Target, a phosphoglycerate mutase family protein from Flavobacteriaceae: MRTFLILMMGVLLMNCNTATPEIKDQTTTIYFIRHAEKDRSEPGEKNPSLTEKGLARAKRWSEIFKNITFNAIYSTDYTRTIETASPTAYTNNLDIIKYEPEELNTIEIFKKGYENVLVVGHSNTVPKLVNKLLKEDRYEDIEDNNNGNVYIVTLTNQEVVSVNLLTIK

Starting binder: MREFDPELWRAFRLDRREARRVLARIRGEIRRGTIGERRLERLIPYVEFFARYGHVTGRPELERLLEELLALRAARQ

Folding the sequences together gives this model.
């Protein structure tokens, strides 16, 4: 009689952690762009703003993306990247989430279940972020005179299923 | 989706003096009561955005303008 009670108590305790996370297919598309054309007239300026051409490009990005509903917009904490993100952030009624260069929190992006995300960075950090997602060294630094690349990375269940690179003149 | 206003964006971003002139004009319109309802509703979210993300050193002025616009909207409702 005592042996059966011990066995029954052991069985009853086995289910205390049976809640498993529900596995759902999640698809996230991340759009990576470099900041638009920066002001180069002050060589010692460490945080230049955009030129008039750069402001026009920032507005043009918002027009190119008009049929995309973004859930989040990330920018490094530089004037040129924030200004590049701003027309799209304003039209989507989103705050700009700041991130450290090369340190994008993709875990949080996936945890939030975002479908469409814009990431604005720099000529050397954007390709590195894309390469980290791909787990390969596919893309080199963006050339200094190229402000028109958009890297379109689609992930399902945190695995890359598509990468496209467009250059918008 | 909010409507982007490139002329206000340029004015508040490019030059402190230009931004101050635009602020003074808007404040004059508030004082005279000549701001239309459509213009008021467009200005509020735009001034709020620039108070957060603008590069003009008139940030306290933008915050004060926002308070004036919100008070005017409340008075009309």
């Amino acid at each position: 009689m005592r042996t059966f009670l011990i066995l029954m108590m052991g069985v009853l305790l086995m289910n205390c952690n049976t809640a498993t996370p529900e596995i759902k297919d999640q698809t996230t598309t991340i759009y990576f762009i470099r900041h638009a054309e920066k002001d180069r007239s002050e060589p010692g300026e460490k945080n230049p703003s955009l030129t008039e051409k750069g402001l026009a490009r920032a507005k043009r990005w918002s027009e190119i993306f008009k049929n995309i509903t973004f859930n989040a917009i990330y920018s490094t904490d530089y004037t040129r990247t924030i200004e590049t993100a701003s027309p799209t952030a304003y039209t989507n009624n989103l705050d700009i989430i700041k991130y450290e260069p090369e340190e994008l929190n993709t875990i949080e992006i996936f945890k939030k279940g975002y479908e469409n995300v814009l990431v604005v960075g720099h000529s050397n950090t954007v390709p590195k972020l894309v390469n980290k997602l791909l787990k390969e060294d596919r893309y080199e630094d963006i050339e200094d005179n190229n402000n028109g690349n958009v890297y379109i990375v689609t992930l399902t269940n945190q695995e890359v299923v598509s990468v496209n690179l467009l250059t918008i003149k | 989706m909010r409507e982007f206003d490139p002329e206000l964006w340029r004015a508040f971003r490019l030059d402190r003096r230009e931004a101050r002139r635009v602020l003074a004009r808007i404040r004059g319109e508030i004082r005279r009561g000549t701001i239309g309802e459509r213009r008021l509703e467009r200005l509020i979210p735009y001034v709020e955005f620039f108070a957060r993300y603008g590069h003009v050193t008139g940030r306290p002025e933008l915050e004060r303008l926002l308070e004036e616009l919100l008070a005017l909207r409340a008075a009309r409702q």

All structures and outcomes here are computed predictions, and none has been tested in the laboratory.

## Variant 1

Q: Are the binder mutations Y46D, F49L and H55R tolerated without loss of affinity?

A: No, predicted affinity falls. In the starting binder, Tyr46 rests on the target's Tyr90, Phe49 on its Ser86, Ala89 and Tyr90, and His55 on its Thr79 and Glu83. The variant cannot be placed reliably, so its contacts are unknown, but removing two aromatic rings beside Tyr90 may be costly.

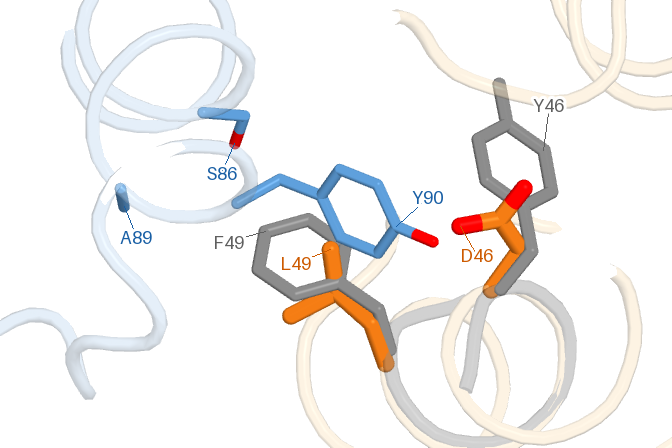
F49L and Y46D overlaid on the earlier pose near target Ser86, Ala89 and Tyr90, with old side chains gray, new ones orange and target residues blue. The close-ups each come from a single predicted structure, whose polar contacts are dashed; the text goes by what most predictions agree on, which may be fewer bonds.

## Variant 2

Q: How does binding shift, if at all, with F4D, L14T and R52Q?

A: Predicted binding hardly shifts, and the starting binder stays the best design so far. Its Phe4 lies against target Lys59 and Pro87, Leu14 grazes Glu52, and Arg52 forms a salt bridge with Asp95. The variant's position is uncertain, and the contacts do not explain why losing a ring and a charge pair matters so little.

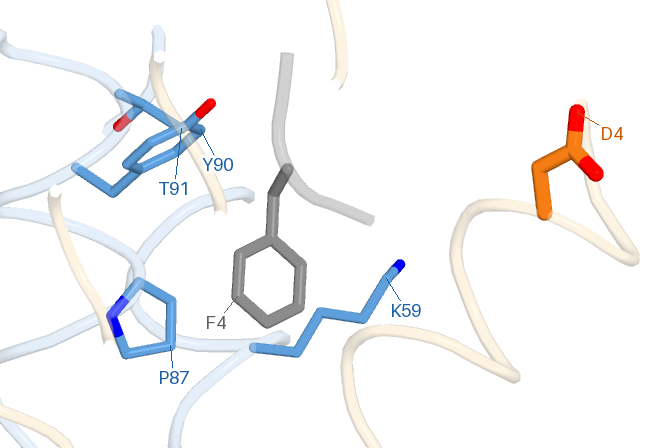
F4D overlaid on the earlier pose near target Lys59, Pro87, Tyr90 and Thr91.

## Variant 3

Q: In the model, do R2F and Y46F tighten or loosen the complex?

A: They loosen the modelled complex, leaving no dependable pose. The binder's Arg2 leans on target Tyr90 and hydrogen-bonds to Asn93 and, backbone to backbone, to Thr91. Phenylalanine has no polar side-chain group, which might matter here, although binder Tyr46 also loses its hydroxyl beside Tyr90.

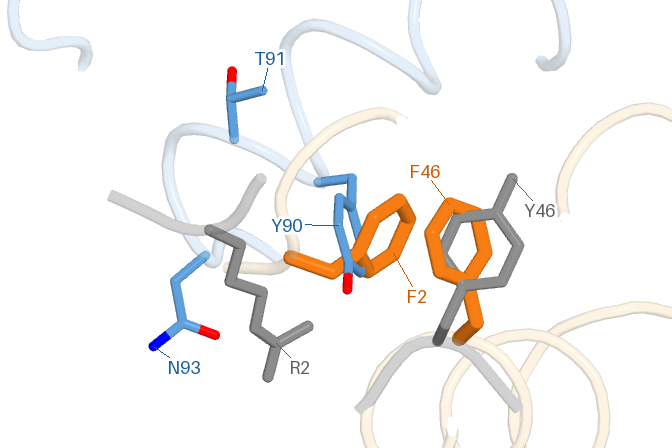
R2F and Y46F overlaid on the earlier pose near target Tyr90, Thr91 and Asn93.

## Variant 4

Q: Can the binder take F4Y, R13K, R42P and F49L without losing affinity?

A: No, it is predicted to lose affinity, and its placement is unclear. Binder Arg13 forms a salt bridge with target Glu83 and hydrogen bonds with Ser49 and the Leu50 backbone; lysine keeps the charge but has fewer donors. Binder Arg42 only brushes Tyr90, yet proline there could disturb the third helix. The rings at positions 4 and 49 change too, so the cause is open.

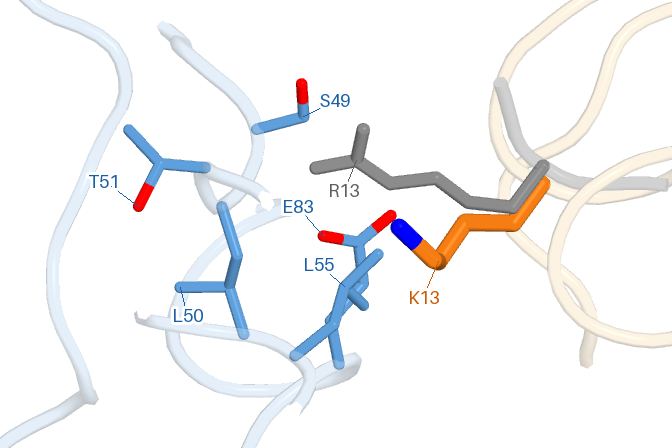
R13K overlaid on the earlier pose near target Ser49, Leu50, Leu55 and Glu83.

## Variant 5

Q: Which way, if any, does binding move with R13T, R52L and Y53E?

A: It moves downward in the prediction, with no clear binding geometry. Gone are the binder arginines that pair with target Glu83 and Asp95, along with Tyr53, which touches target Ile96 and hydrogen-bonds to its backbone. A new glutamate near Asp95 might also be repelled.

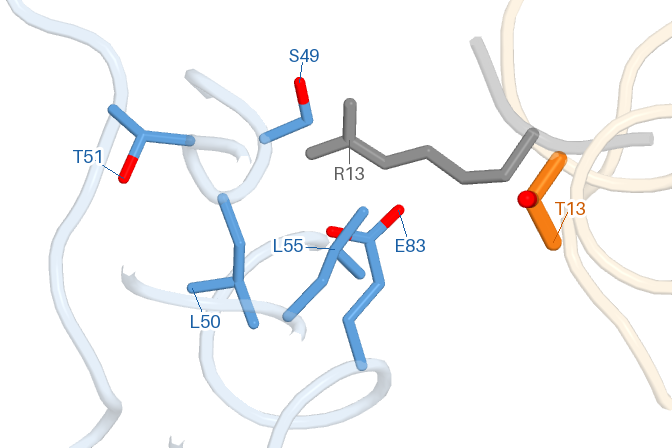
R13T overlaid on the earlier pose near target Ser49, Leu50, Leu55 and Glu83.

## Variant 6

Q: Do M1T and R2L make the modelled complex tighter or looser?

A: Looser. The binder's Met1 sits on target Thr91, and Arg2 reaches Tyr90, Thr91 and Asn93. The new arrangement is uncertain, but two shorter side chains may hold this end of the target's helix less well.

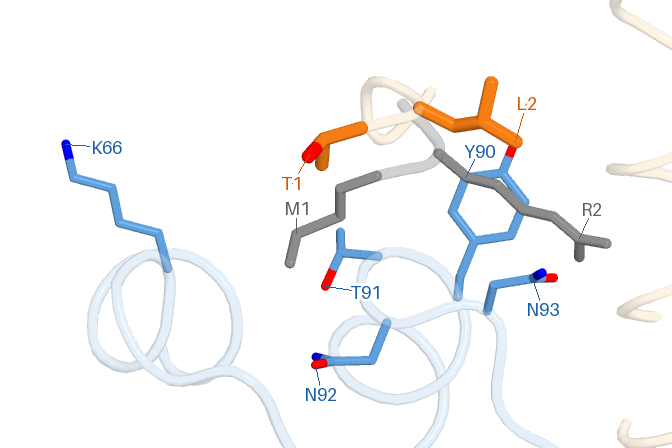
R2L and M1T near target Tyr90, Thr91 and Asn93.

## Variant 7

Q: Is affinity preserved with F4M, R10H, F49S and Y53F?

A: No, computed affinity drops, and no pose can be trusted. Binder positions 4 and 49 lose rings that cover the target's helix around Pro87 and Ala89. Histidine, mostly neutral, is unlikely to replace binder Arg10's salt bridge with target Glu52, and Phe53 has no hydroxyl to offer the target's Ile96 backbone. Any of these could contribute.

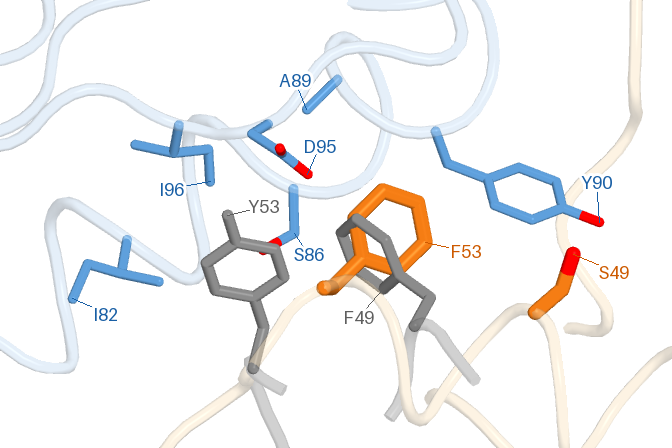
Y53F and F49S near target Ser86, Ala89, Tyr90, Asp95 and Ile96.

## Variant 8

Q: What happens to binding with W9L and R10I?

A: It is predicted to stay about level, so the best design so far is unchanged. In the binder's first helix, Trp9 contacts target Leu55 and Ser86, and Arg10 pairs with Glu52. Leucine might supply some of tryptophan's nonpolar contact, but the variant's placement is too doubtful to tell.

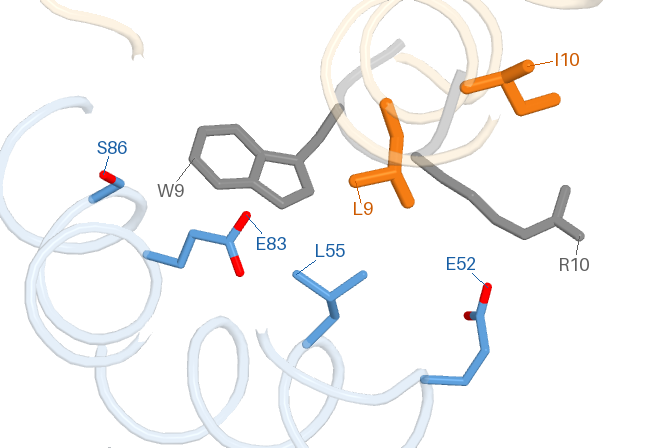
W9L and R10I overlaid on the earlier pose near target Glu52, Leu55, Glu83 and Ser86.

## Variant 9

Q: Do M1R, R2Q and F49N tighten or loosen the computed complex?

A: They loosen it, and the model settles on no firm pose. The first two alter the binder's tip beside target Tyr90, Thr91 and Asn93. The third replaces Phe49 with a small polar residue, probably a poor match for the nonpolar surface of target Ala89 and Tyr90.

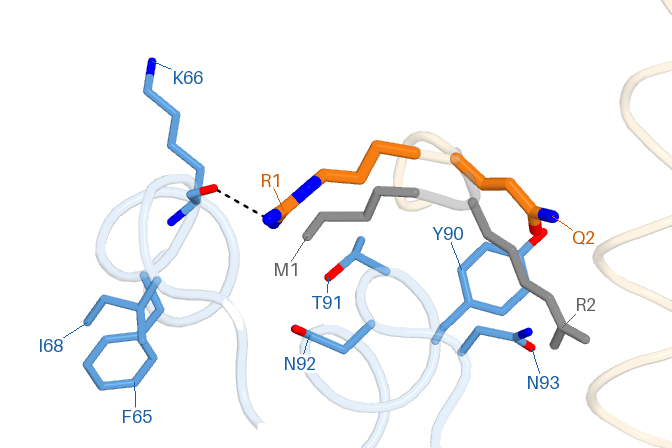
M1R and R2Q near target Lys66, Tyr90, Thr91 and Asn93.

## Variant 10

Q: Are E3Y and R10N tolerated with affinity intact?

A: No, the model predicts weaker binding and an uncertain pose. Binder Glu3 scarcely meets target Tyr90, while Arg10 pairs with target Glu52. Losing that salt bridge is an incomplete explanation, since variant 8 removes it without a clear penalty.

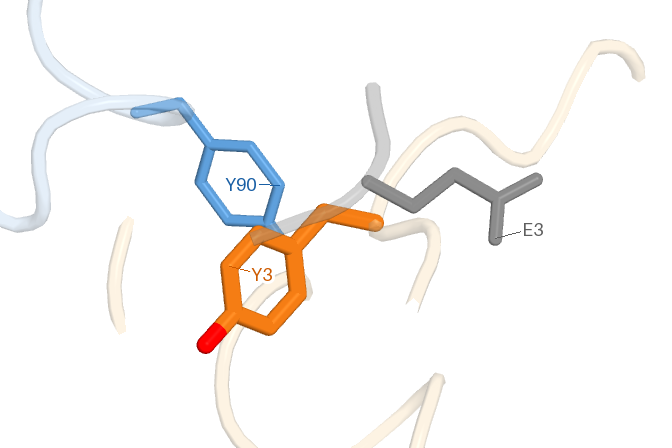
E3Y overlaid on the earlier pose near target Tyr90.

## Variant 11

Q: How does binding respond, if at all, to P45N and Y53N?

A: Predicted binding rises greatly, and this becomes the best design so far. Binder Asn53 keeps tyrosine's contact with target Ile96 and the hydrogen bond to its backbone, and adds packing and a hydrogen bond with Asp95. A compact amide seems to suit this loop, where glutamate and phenylalanine appeared only in weaker variants.

Binder position 45 skims target Tyr90 before and after, but removing proline may steady the third helix, so the two mutations share the credit. Elsewhere, binder His55 gains packing and a hydrogen bond with target Asp77, and Phe4 trades target Lys59 for Tyr90.

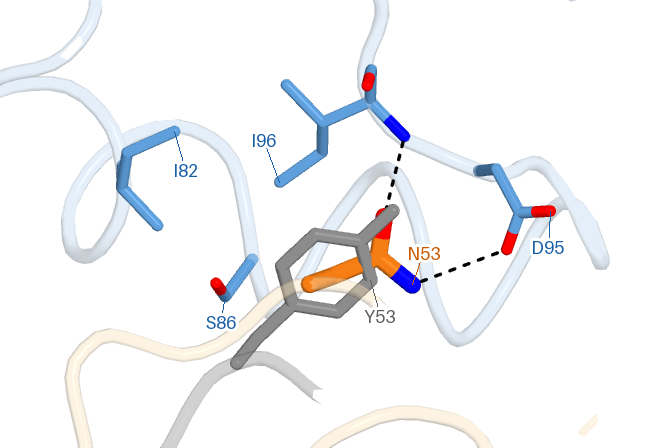
Y53N near target Ile82, Ser86, Asp95 and Ile96.

## Variant 12

Q: In the model, is the complex tighter or looser with M1E, R2Q, P6R and F49V?

A: The modelled complex is much looser and lacks a reliable pose. In the best design so far, Met1 touches target Thr91, Arg2 hydrogen-bonds to Tyr90, Thr91 and Asn93, Pro6 rests on Lys59, and Phe49 covers Ser86, Ala89 and Tyr90. Arginine at position 6 could repel the target's lysine, and valine offers less surface than phenylalanine, but neither effect is isolated.

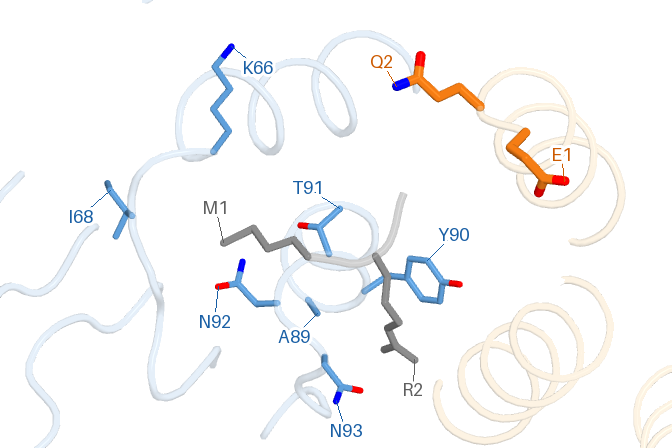
R2Q and M1E overlaid on the earlier pose near target Tyr90, Thr91 and Asn93.

## Variant 13

Q: Does the binder accept W9Y, R42D, L43V and Y46M without loss of affinity?

A: Yes, predicted affinity even improves, and all four carry forward. Binder Tyr9 gives up tryptophan's contacts with target Ala58 and Pro87, keeps Leu55 and Glu83, and adds a hydrogen bond to Glu83. Flexible Met46 settles against target Tyr90, which Tyr46 only grazes in the preceding best design. These two look the likeliest contributors, since binder position 42 remains marginal to Tyr90 and position 43 has no lasting target contact.

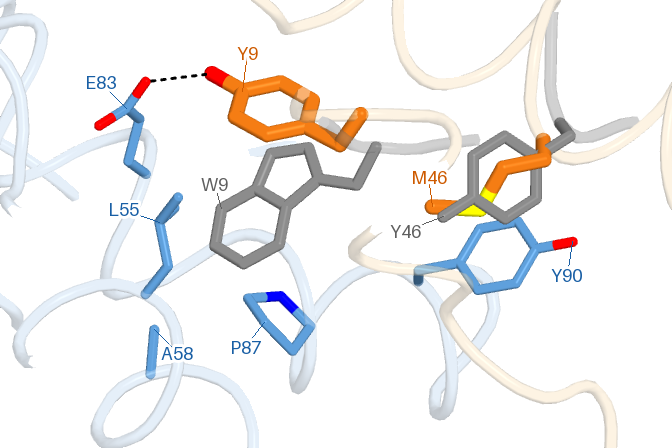
W9Y and Y46M near target Leu55, Ala58, Glu83, Pro87 and Tyr90.

## Variant 14

Q: Is there any shift in binding with F4W, R13V and G54A?

A: It shifts upward in the prediction, giving a new best design so far. Binder Trp4 meets the same target residues as the phenylalanine it replaces (Lys59, Ser86, Pro87 and Tyr90), perhaps covering them more fully. Val13 abandons all of arginine's contacts, including the salt bridge to target Glu83, so that network appears dispensable here. Ala54 lightly touches target Ile82 and Lys98 and may stiffen the binder's loop.

Next door, binder His55 swaps hydrogen bonds with target Asp77 and the Thr79 backbone for ones with Asn47 and the Asp77 backbone. Binder Asn45 loses packing on Tyr90, and binder Arg59 approaches the like-charged target Lys98. These mixed changes do not single out a cause.

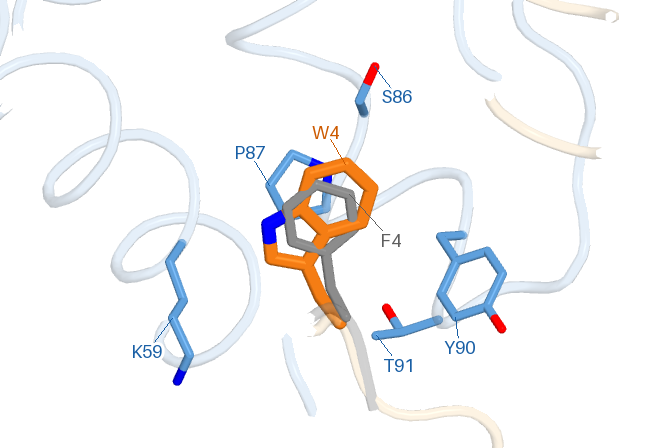
F4W near target Lys59, Ser86, Pro87, Tyr90 and Thr91.

## Variant 15

Q: Do W4F and H55L tighten or loosen the predicted complex?

A: They loosen it greatly, so neither is kept. Binder Phe4 touches the same four target residues as Trp4. Leu55, however, loses histidine's hydrogen bonds to target Asn47 and the Asp77 backbone and its packing on Asp77 and Tyr78, lying instead against Thr79, Ile82 and Glu83. The lost polar contacts plausibly matter, though the smaller ring at position 4 may share the cost. Relieving the charge clash between binder Arg59 and target Lys98 does not compensate.

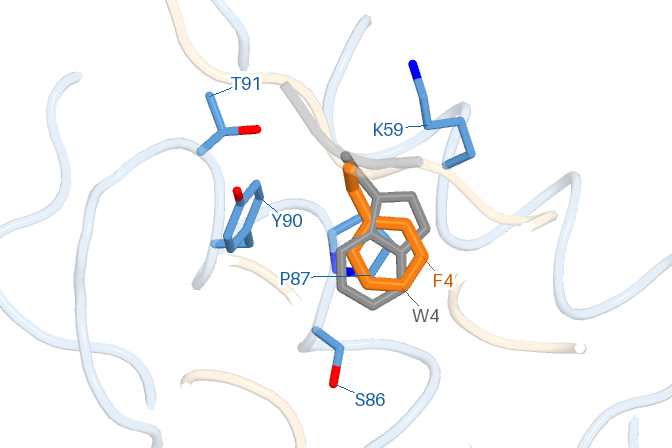
W4F near target Lys59, Ser86, Pro87, Tyr90 and Thr91.

## Variant 16

Q: Are E7A and A51V tolerated without loss of affinity?

A: Yes, computed affinity increases, and both are kept. Neither binder position contacts the target consistently, before or after, so the effect is presumably indirect. Binder His55 gains a hydrogen bond to target Thr79 and packing on Thr79 and Ile82, while losing its bond to the Asp77 backbone. Binder Arg59 is no longer close to target Lys98.

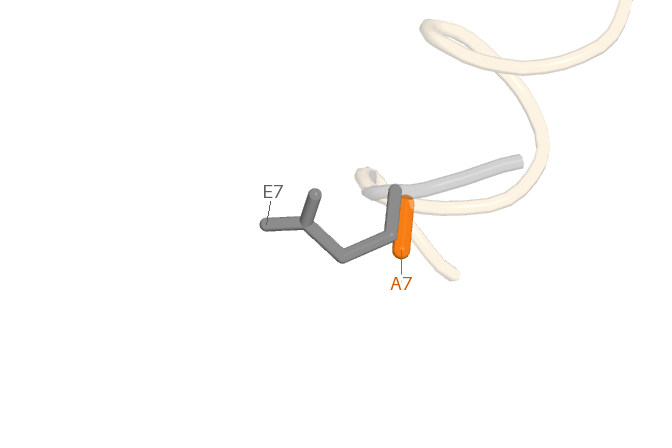
E7A, with no target residue close enough to be drawn.

## The resulting design

Variant 16 is the best overall, combining the mutations of variants 11, 13, 14 and 16. It is predicted to bind far better than the start, with a confidently modelled interface.

Final binder: MREWDPALYRAFVLDRREARRVLARIRGEIRRGTIGERRLEDVINMVEFFVRNAHVTGRPELERLLEELLALRAARQ

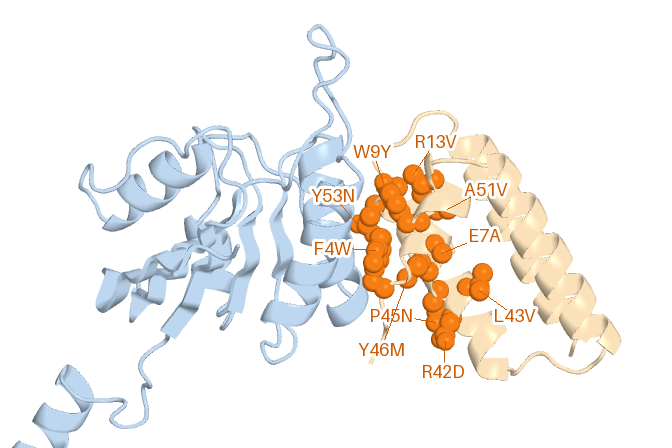
The whole final complex, with the target pale blue, the binder pale orange and side chains that differ from the start as orange spheres.

## What this target wants

The predictions favor nonpolar cover over the target's helix from Ser86 to Tyr90, supplied by binder Trp4, Met46 and Phe49, with Pro6 against target Lys59. Around this patch they favor hydrogen-bonding side chains: binder Arg2 at target Asn93, Tyr9 at Glu83, Asn53 at Asp95 and the Ile96 backbone, and His55 at Asn47 and Thr79. Binder Arg10 and Arg52 retain salt bridges with target Glu52 and Asp95, although each was also replaced in a variant with little predicted change, and Arg13 need not be kept.

The predictions argue against shrinking binder Phe49, replacing Arg2, or exchanging His55 for leucine or arginine, since every variant that did so fared worse. Because mutations always came in groups, these preferences are inferences about single positions, and firmest for the combination as a whole.